Side-chain changes in a nanobody modelled against a metagenomic tail protein

The target is a tail protein from metagenomes, or possibly one domain of it: MARVTRTITSDAFTDPVKLSGYFNLSISGTWTGTITVQRSFDLGDTWHDVDTFTANTEEYGLEPEHTNAVYYRIGAKSSAFTGGSCNLRLSN

The starting binder is a nanobody, numbered sequentially along its chain: EVQLVESGGGLVQAGGSLRLSCAASGSTVSTSDMGWYRQAPGKQRVVVASIDSYGTTYYSNSVKGRFTISRDNAKNTVYLQMNSLKPEDTAVYYCWLQDPSNDEYWGQGTQVTVSS

Modelled complex:
Amino acid sequence: MARVTRTITSDAFTDPVKLSGYFNLSISGTWTGTITVQRSFDLGDTWHDVDTFTANTEEYGLEPEHTNAVYYRIGAKSSAFTGGSCNLRLSN
Amino acid sequence: EVQLVESGGGLVQAGGSLRLSCAASGSTVSTSDMGWYRQAPGKQRVVVASIDSYGTTYYSNSVKGRFTISRDNAKNTVYLQMNSLKPEDTAVYYCWLQDPSNDEYWGQGTQVTVSS
């Protein structure tokens, strides 16, 4: 099982994690702001927004690519985290 | 029980070379995706290089042309040849393995220190 977690109190992202097929995301805690899921096709050199959330969420997604170059992270972009403490997880 | 044991880290002058090794047991490197992450002091862990079960290699832009990942299936071992080392390469380097069942395993890390 591949997994990354991070608890953030400011703009920050989890470490990158390689995901393929179905995967889980979890956003929990008492916080305000916008959490963004990002995907990279180049081992984390560049990142692309995939989805955003403004509330606690238990969801899953699907990564159809099966290459070693596809990585994900979840966190808050610059100026997107406005208060509190947020627990972040990506796993599959 | 899968275990990954890194070796080959150490202190080296800028411009020098090191070869990291990751010996796997309890899993087969030829059927797994493997790679190297690094974590510099006070920084997040980042991906450096990976090799998939087909032998395709991938590199971050910060190491392309300087680092080479390879594997030796007979020794069940993955290597990272690090050339033209820079102080910015100073980090703990972690071996990583993901088996066909998507189970992920990590080594304990090996320190690489590049002095100017």

All structures and all shifts in binding described here are computed, not measured.

The first round applies D33N, I51L, Y59T and D103S to the starting design, the first parent, and the predicted result is a large loss of binding. In the parent, Asp33 in CDR1 forms a salt bridge with the target's Lys18, while Ile51 and Asp103 hydrogen-bond to its Asn68 and Met1. The variant cannot be placed reliably. Neutralising Asp33 may contribute, but the four changes are inseparable.

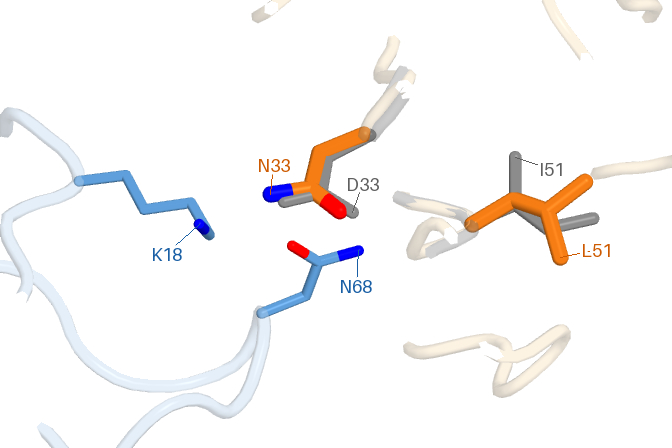
D33N and I51L on the parent's pose near target Lys18 and Asn68, with old side chains gray, new ones orange and target residues blue. Dashes in these pictures mark polar contacts in a single prediction; the text counts only contacts that most of the models share.

With S50V, Y59F, N102L and E104D present, the binder's modelled hold loosens sharply. The parent's Asn102 and Glu104, in CDR3, grip the target's first three residues, largely through its backbone, whereas positions 50 and 59 only graze the surface. Disturbing that grip is plausible, though no dependable pose emerges to confirm it.

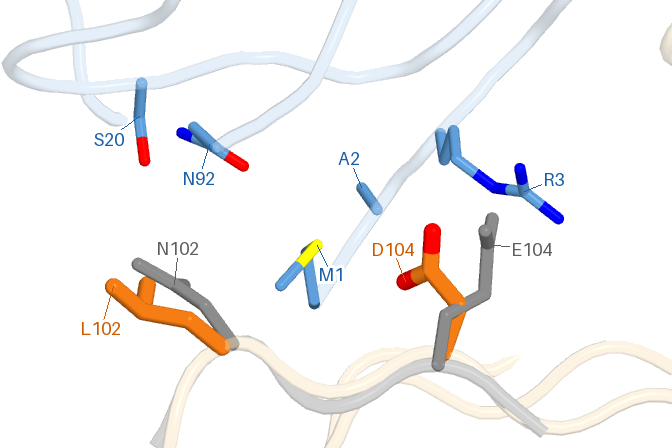
N102L and E104D on the parent's pose near target Met1, Ala2 and Arg3.

Against the parent, the variant carrying D33K, Y58F, Y59M and Q98G ranks far lower for predicted binding. Its placement is uncertain, but two of the changes affect partners of the target's Lys18: lysine at 33 replaces attraction with likely repulsion, and glycine removes Gln98's hydrogen-bonding side chain.

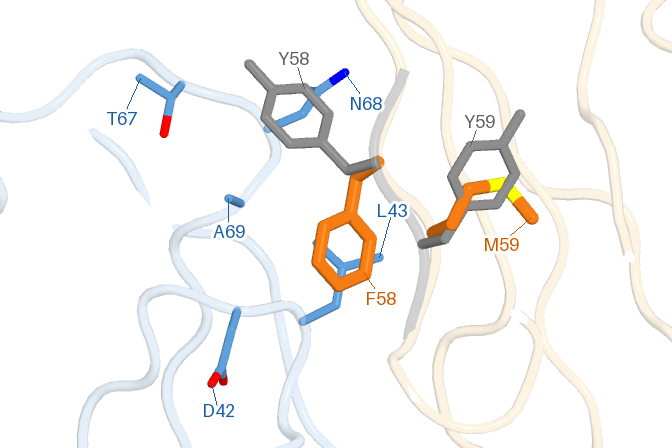
Y58F and Y59M on the parent's pose near target Leu43, Asn68 and Ala69.

The next round examines D52N with E104T and predicts another heavy loss. The parent's Asp52 rests against the target's Asn68, and Glu104 meets its Ala2 and Arg3. Both changes remove a negative charge, but without a credible pose the cause remains open.

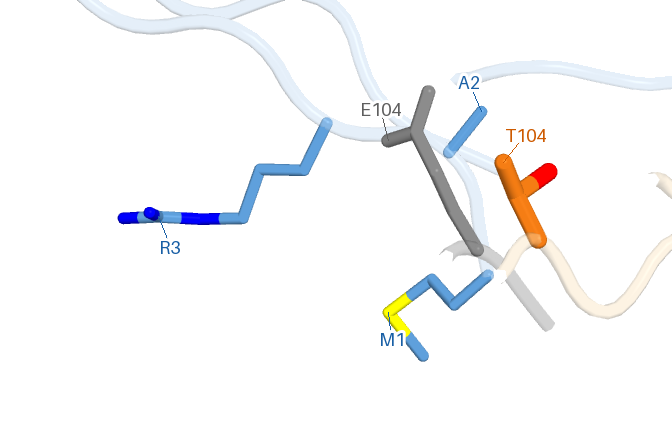
E104T beside target Met1, Ala2 and Arg3.

Given S50H alone, the hold is expected to tighten. Ser50, in CDR2, scarcely reaches the target, whereas histidine packs against its Lys18, Leu43, Ala69 and Tyr71 and hydrogen-bonds to that tyrosine. The polar ring appears to fill space that serine leaves empty. The binder's Gln98 also gains a bond to the Lys18 backbone, although Asp33 and Asp52 no longer pack against the target's Asn68. This variant becomes the parent.

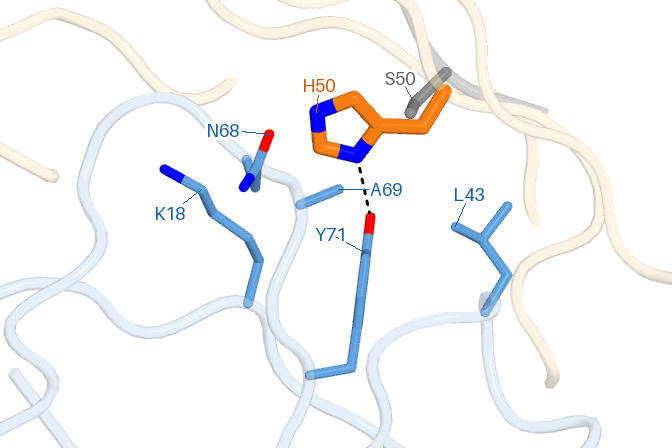
S50H among target Lys18, Leu43, Ala69 and Tyr71.

The Y59K and Q98Y variant falls far below this parent in predicted binding and has no reliable pose. Tyr59 is peripheral, but Gln98 bonds to both the side chain and backbone of the target's Lys18, an arrangement that a bulky tyrosine would probably struggle to reproduce.

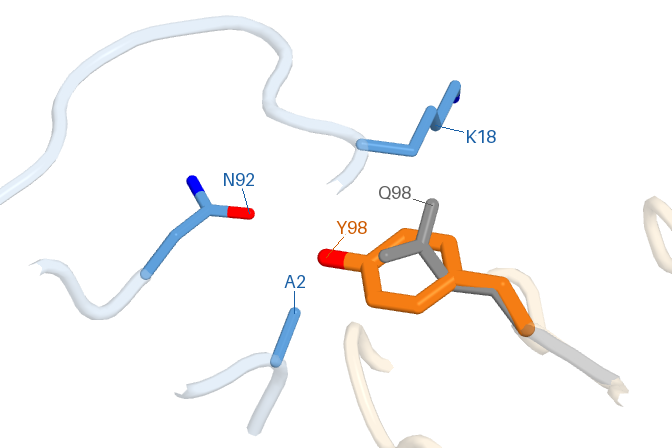
Q98Y on the parent's pose near target Ala2, Lys18 and Asn92.

For Y54R, T56I, Y58R and N102S together, the computed result is a gain. In CDR2, position 54 trades packing on the target's Thr67 for a hydrogen bond to Asn68. Arg58 keeps tyrosine's contact with the target's Leu43, gives up Ala69, and bonds to the backbone of Phe41 instead of Thr67. Long, flexible donors may suit these loops. Ile56 makes no lasting contact, and Ser102 preserves the backbone pairing with the target's Met1 and Ala2. All four changes are carried forward.

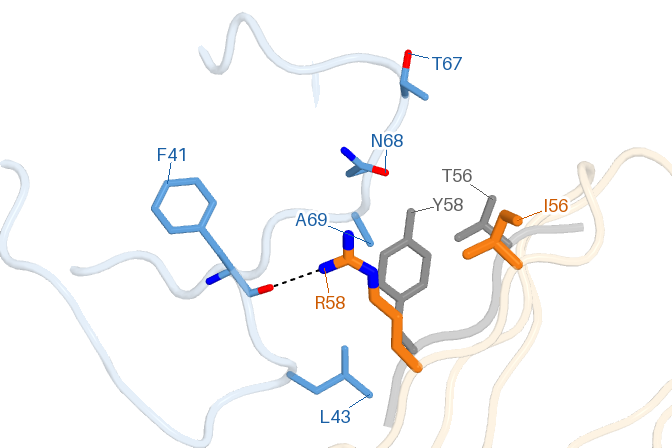
Y58R and T56I near target Phe41, Leu43 and Thr67.

Once W96E and E104S are added in CDR3, the modelled hold tightens again. Glu96 lacks tryptophan's packing on the target's Lys18, and Ser104 touches Ala2 without glutamate's bonds to Met1 and Arg3. The binder's Ser102 loses its backbone pairing and His50 its bond to the target's Tyr71. In exchange, framework Tyr37 packs against and bonds to Tyr71, and Arg54 settles on the target's Thr67. The benefit may lie in this repacking, and both changes are kept.

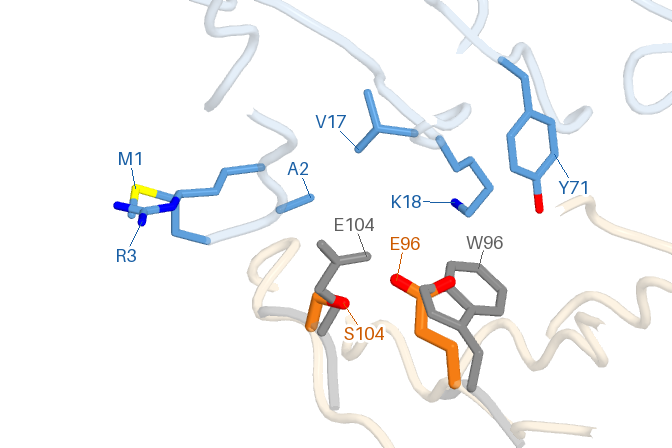
E104S and W96E with target Met1, Ala2, Lys18 and Tyr71.

P100R ranks about level with the parent for predicted binding. Neither proline nor arginine makes sustained contact from this CDR3 position, which probably explains the indifference. The parent is retained.

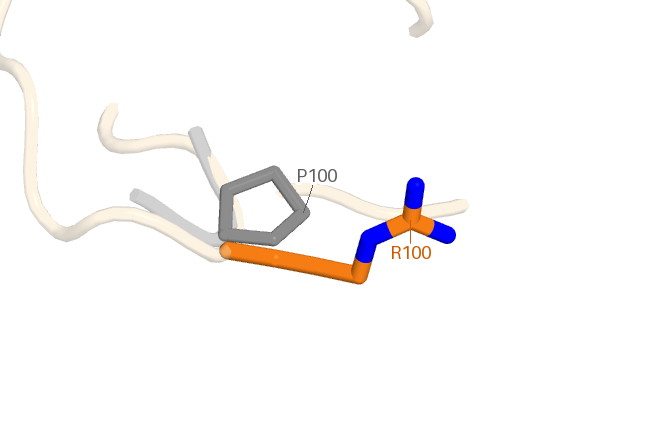
P100R, with no target residue close enough to draw.

Combining R54D, R58D, E96W and S102R produces a large predicted loss. Asp54 leaves the target's Thr67 and Asn68, and Asp58 keeps Leu43 but cannot donate arginine's bond to the Phe41 backbone. The restored Trp96 finds no steady partner, Tyr37 shifts from the target's Tyr71 to Pro16, and Asp33 stops packing on Lys18. Arg102 pairs with the target's Met1 and Ala2 and touches Asn92, evidently without compensating.

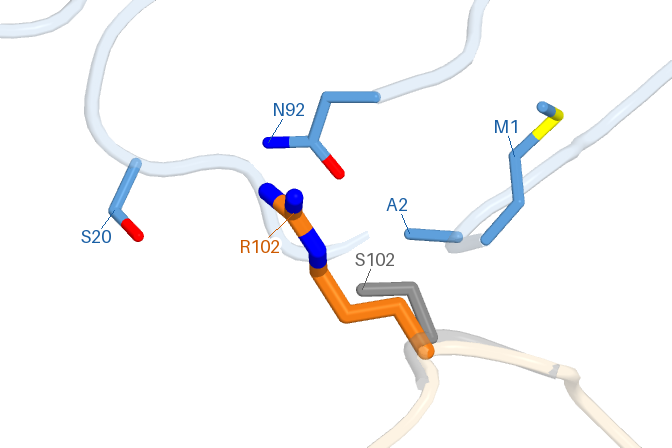
S102R near target Met1, Ala2, Ser20 and Asn92, with the parent laid onto the new pose.

With R54W, R58Y, S102L and D103R, the hold is expected to weaken greatly, and no trustworthy pose is found. The changes replace both CDR2 arginines that bond to the target and reverse the charge of Asp103, the partner of its Met1. Any of these could be responsible.

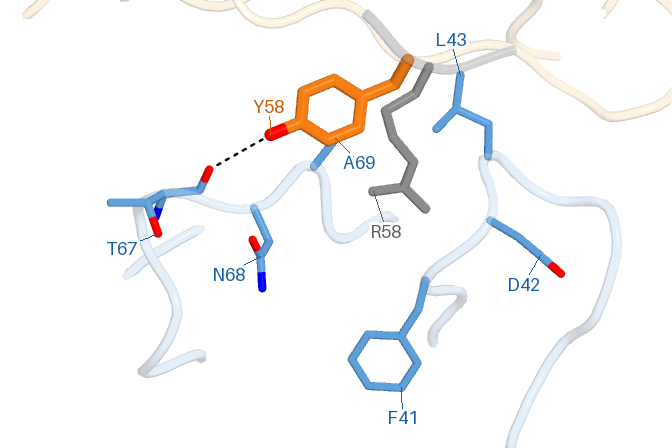
R58Y near target Phe41, Leu43 and Ala69.

The R58W and S104K variant likewise ranks far lower in the predictions and cannot be positioned with confidence. Tryptophan may be too rigid to mimic Arg58's reach to the target's Phe41 backbone, while lysine would add positive charge near its Arg3.

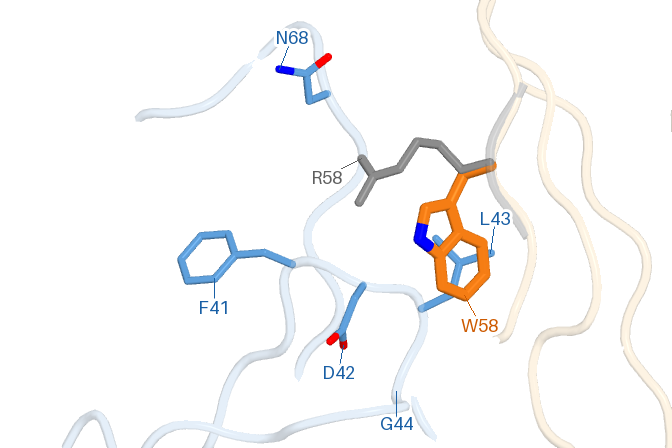
R58W on the parent's pose near target Phe41, Asp42 and Leu43.

Examined alone, S102F gives a predicted loss. Where Ser102 only brushes the target, phenylalanine restores backbone pairing with its Met1 and Ala2 and packs on Ser20. These added contacts do not explain the decline, although burying a nonpolar ring against a polar patch could be costly.

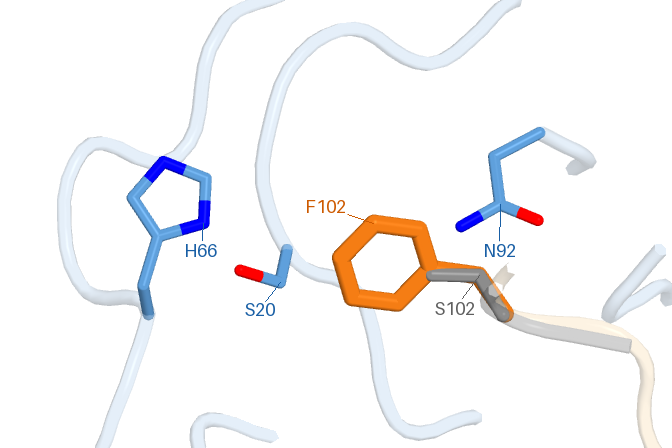
S102F near target Ser20, His66 and Asn92.

When H50A, R58H, S102P and S104G are introduced, the modelled hold loosens greatly. Alanine gives up His50's packing on the target's Lys18 and Ala69, and His58 touches Leu43 and Ala69 but lacks the Phe41 bond. Pro102 and Gly104 merely skim the target's N-terminus. Tyr37 again moves from the target's Tyr71 to Pro16, suggesting that the centre of the interface has rearranged.

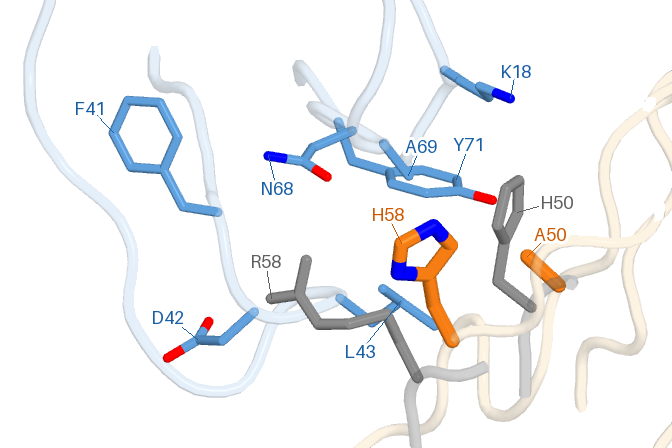
R58H and H50A near target Lys18, Phe41, Leu43 and Tyr71.

Y59S with S102E ranks roughly equal to the parent in computed binding. Position 59 stays marginal, while Glu102 gains hydrogen bonds to the target's Ser20 and Asn92. Such bonds may only replace those made with water, and neither change is adopted.

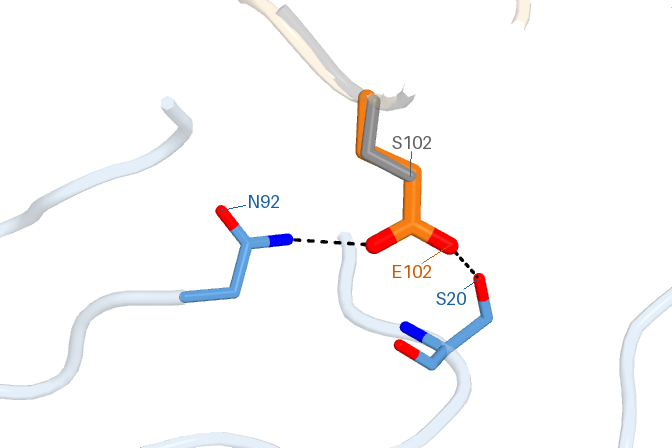
S102E beside target Ser20 and Asn92.

The round combining M34V, Y59L, P100R and S101N yields a predicted gain. Positions 34, 100 and 101 have no stable target contact before or after, and Leu59, like tyrosine, only grazes the target's Leu43. Elsewhere, the binder's Arg45 gains packing on the target's Asp15, and His50 on Leu43. The effect is presumably indirect and cannot be assigned to one change. All four enter the parent.

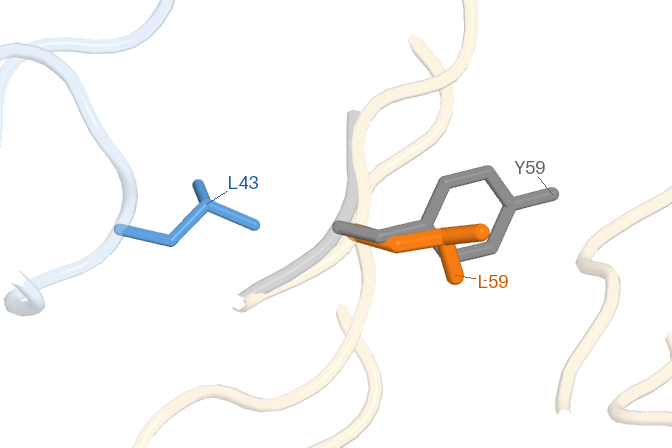
Y59L beside target Leu43.

With H50L and R54Y in place, the hold is expected to stay about the same. Leu50 keeps only the target's Lys18 among histidine's packing partners, Tyr54 loses Thr67 and Asn68, and the binder's Tyr37 loses its bond to Tyr71. The contacts do not account for this parity, but it shows that His50 and Arg54 are replaceable in the model. The parent stands.

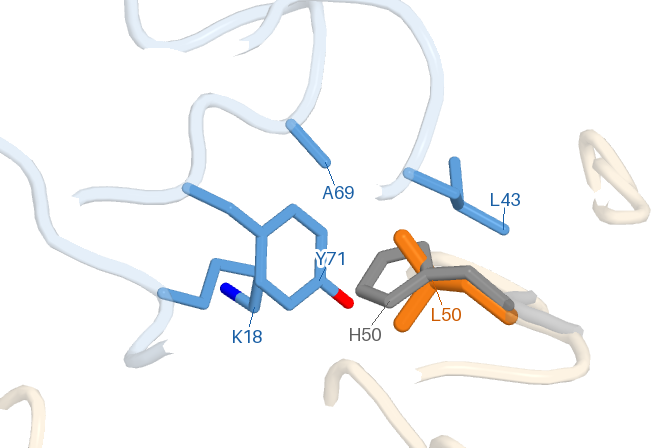
H50L among target Lys18, Leu43, Ala69 and Tyr71.

The S102E and S104G variant ranks below the parent for predicted binding. Glu102 bonds to the target's Ser20, while glycine loses Ser104's packing on Ala2 and may make the loop more flexible. Glu102 was tolerated earlier, which casts suspicion on glycine, although the background differs.

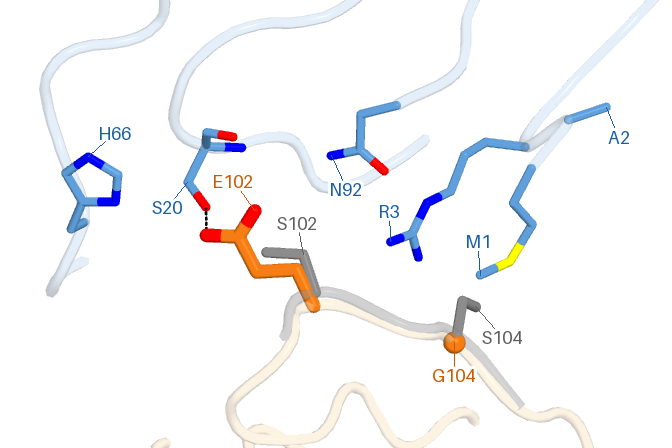
S102E and S104G near target Met1, Ala2 and Ser20.

The best design retains S50H, Y54R, T56I, Y58R, N102S, W96E, E104S, M34V, Y59L, P100R and S101N. It has a confidently modelled interface and is predicted to bind far better than the start: EVQLVESGGGLVQAGGSLRLSCAASGSTVSTSDVGWYRQAPGKQRVVVAHIDSRGITRLSNSVKGRFTISRDNAKNTVYLQMNSLKPEDTAVYYCELQDRNSDSYWGQGTQVTVSS

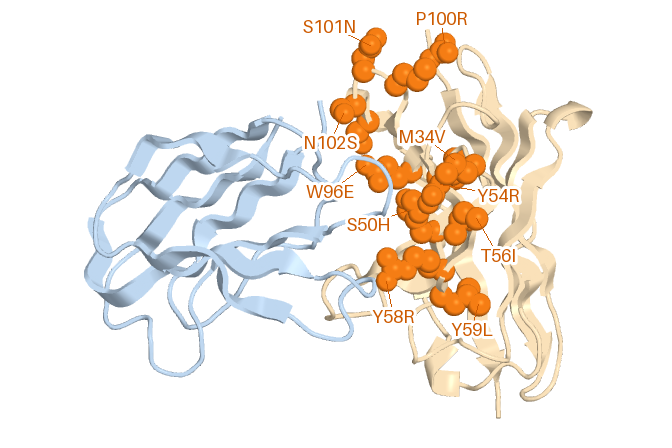
The final complex, with the target pale blue, the binder pale orange and changed side chains as orange spheres.

The predictions favor a binder that surrounds the target's Lys18 with an acid at 33, a hydrogen-bonding amide at 98 and a space-filling residue at 50, where histidine improves on serine and leucine appears tolerable. The framework, never varied, supplies much of the remaining interface: Gln44 and Arg45 meet the target's Asp15, Asn61 its Asp45, Tyr37 its Tyr71, and Val47 its Pro16, Leu43 and Tyr71. A long donor, arginine, is favored at 58 to reach the target's Phe41 backbone, while Arg54 seems less essential. Asp103 and a small serine at 104 hold the target's N-terminus.

The predictions discourage phenylalanine at 102 and, less certainly because these changes came in groups, glycine at 104, alanine at 50 and replacement of Asp33, Arg58, Gln98 or Asp103. Extra contacts from position 102 bring no predicted gain in any round, so a new bond is best judged alongside what happens across the rest of the interface.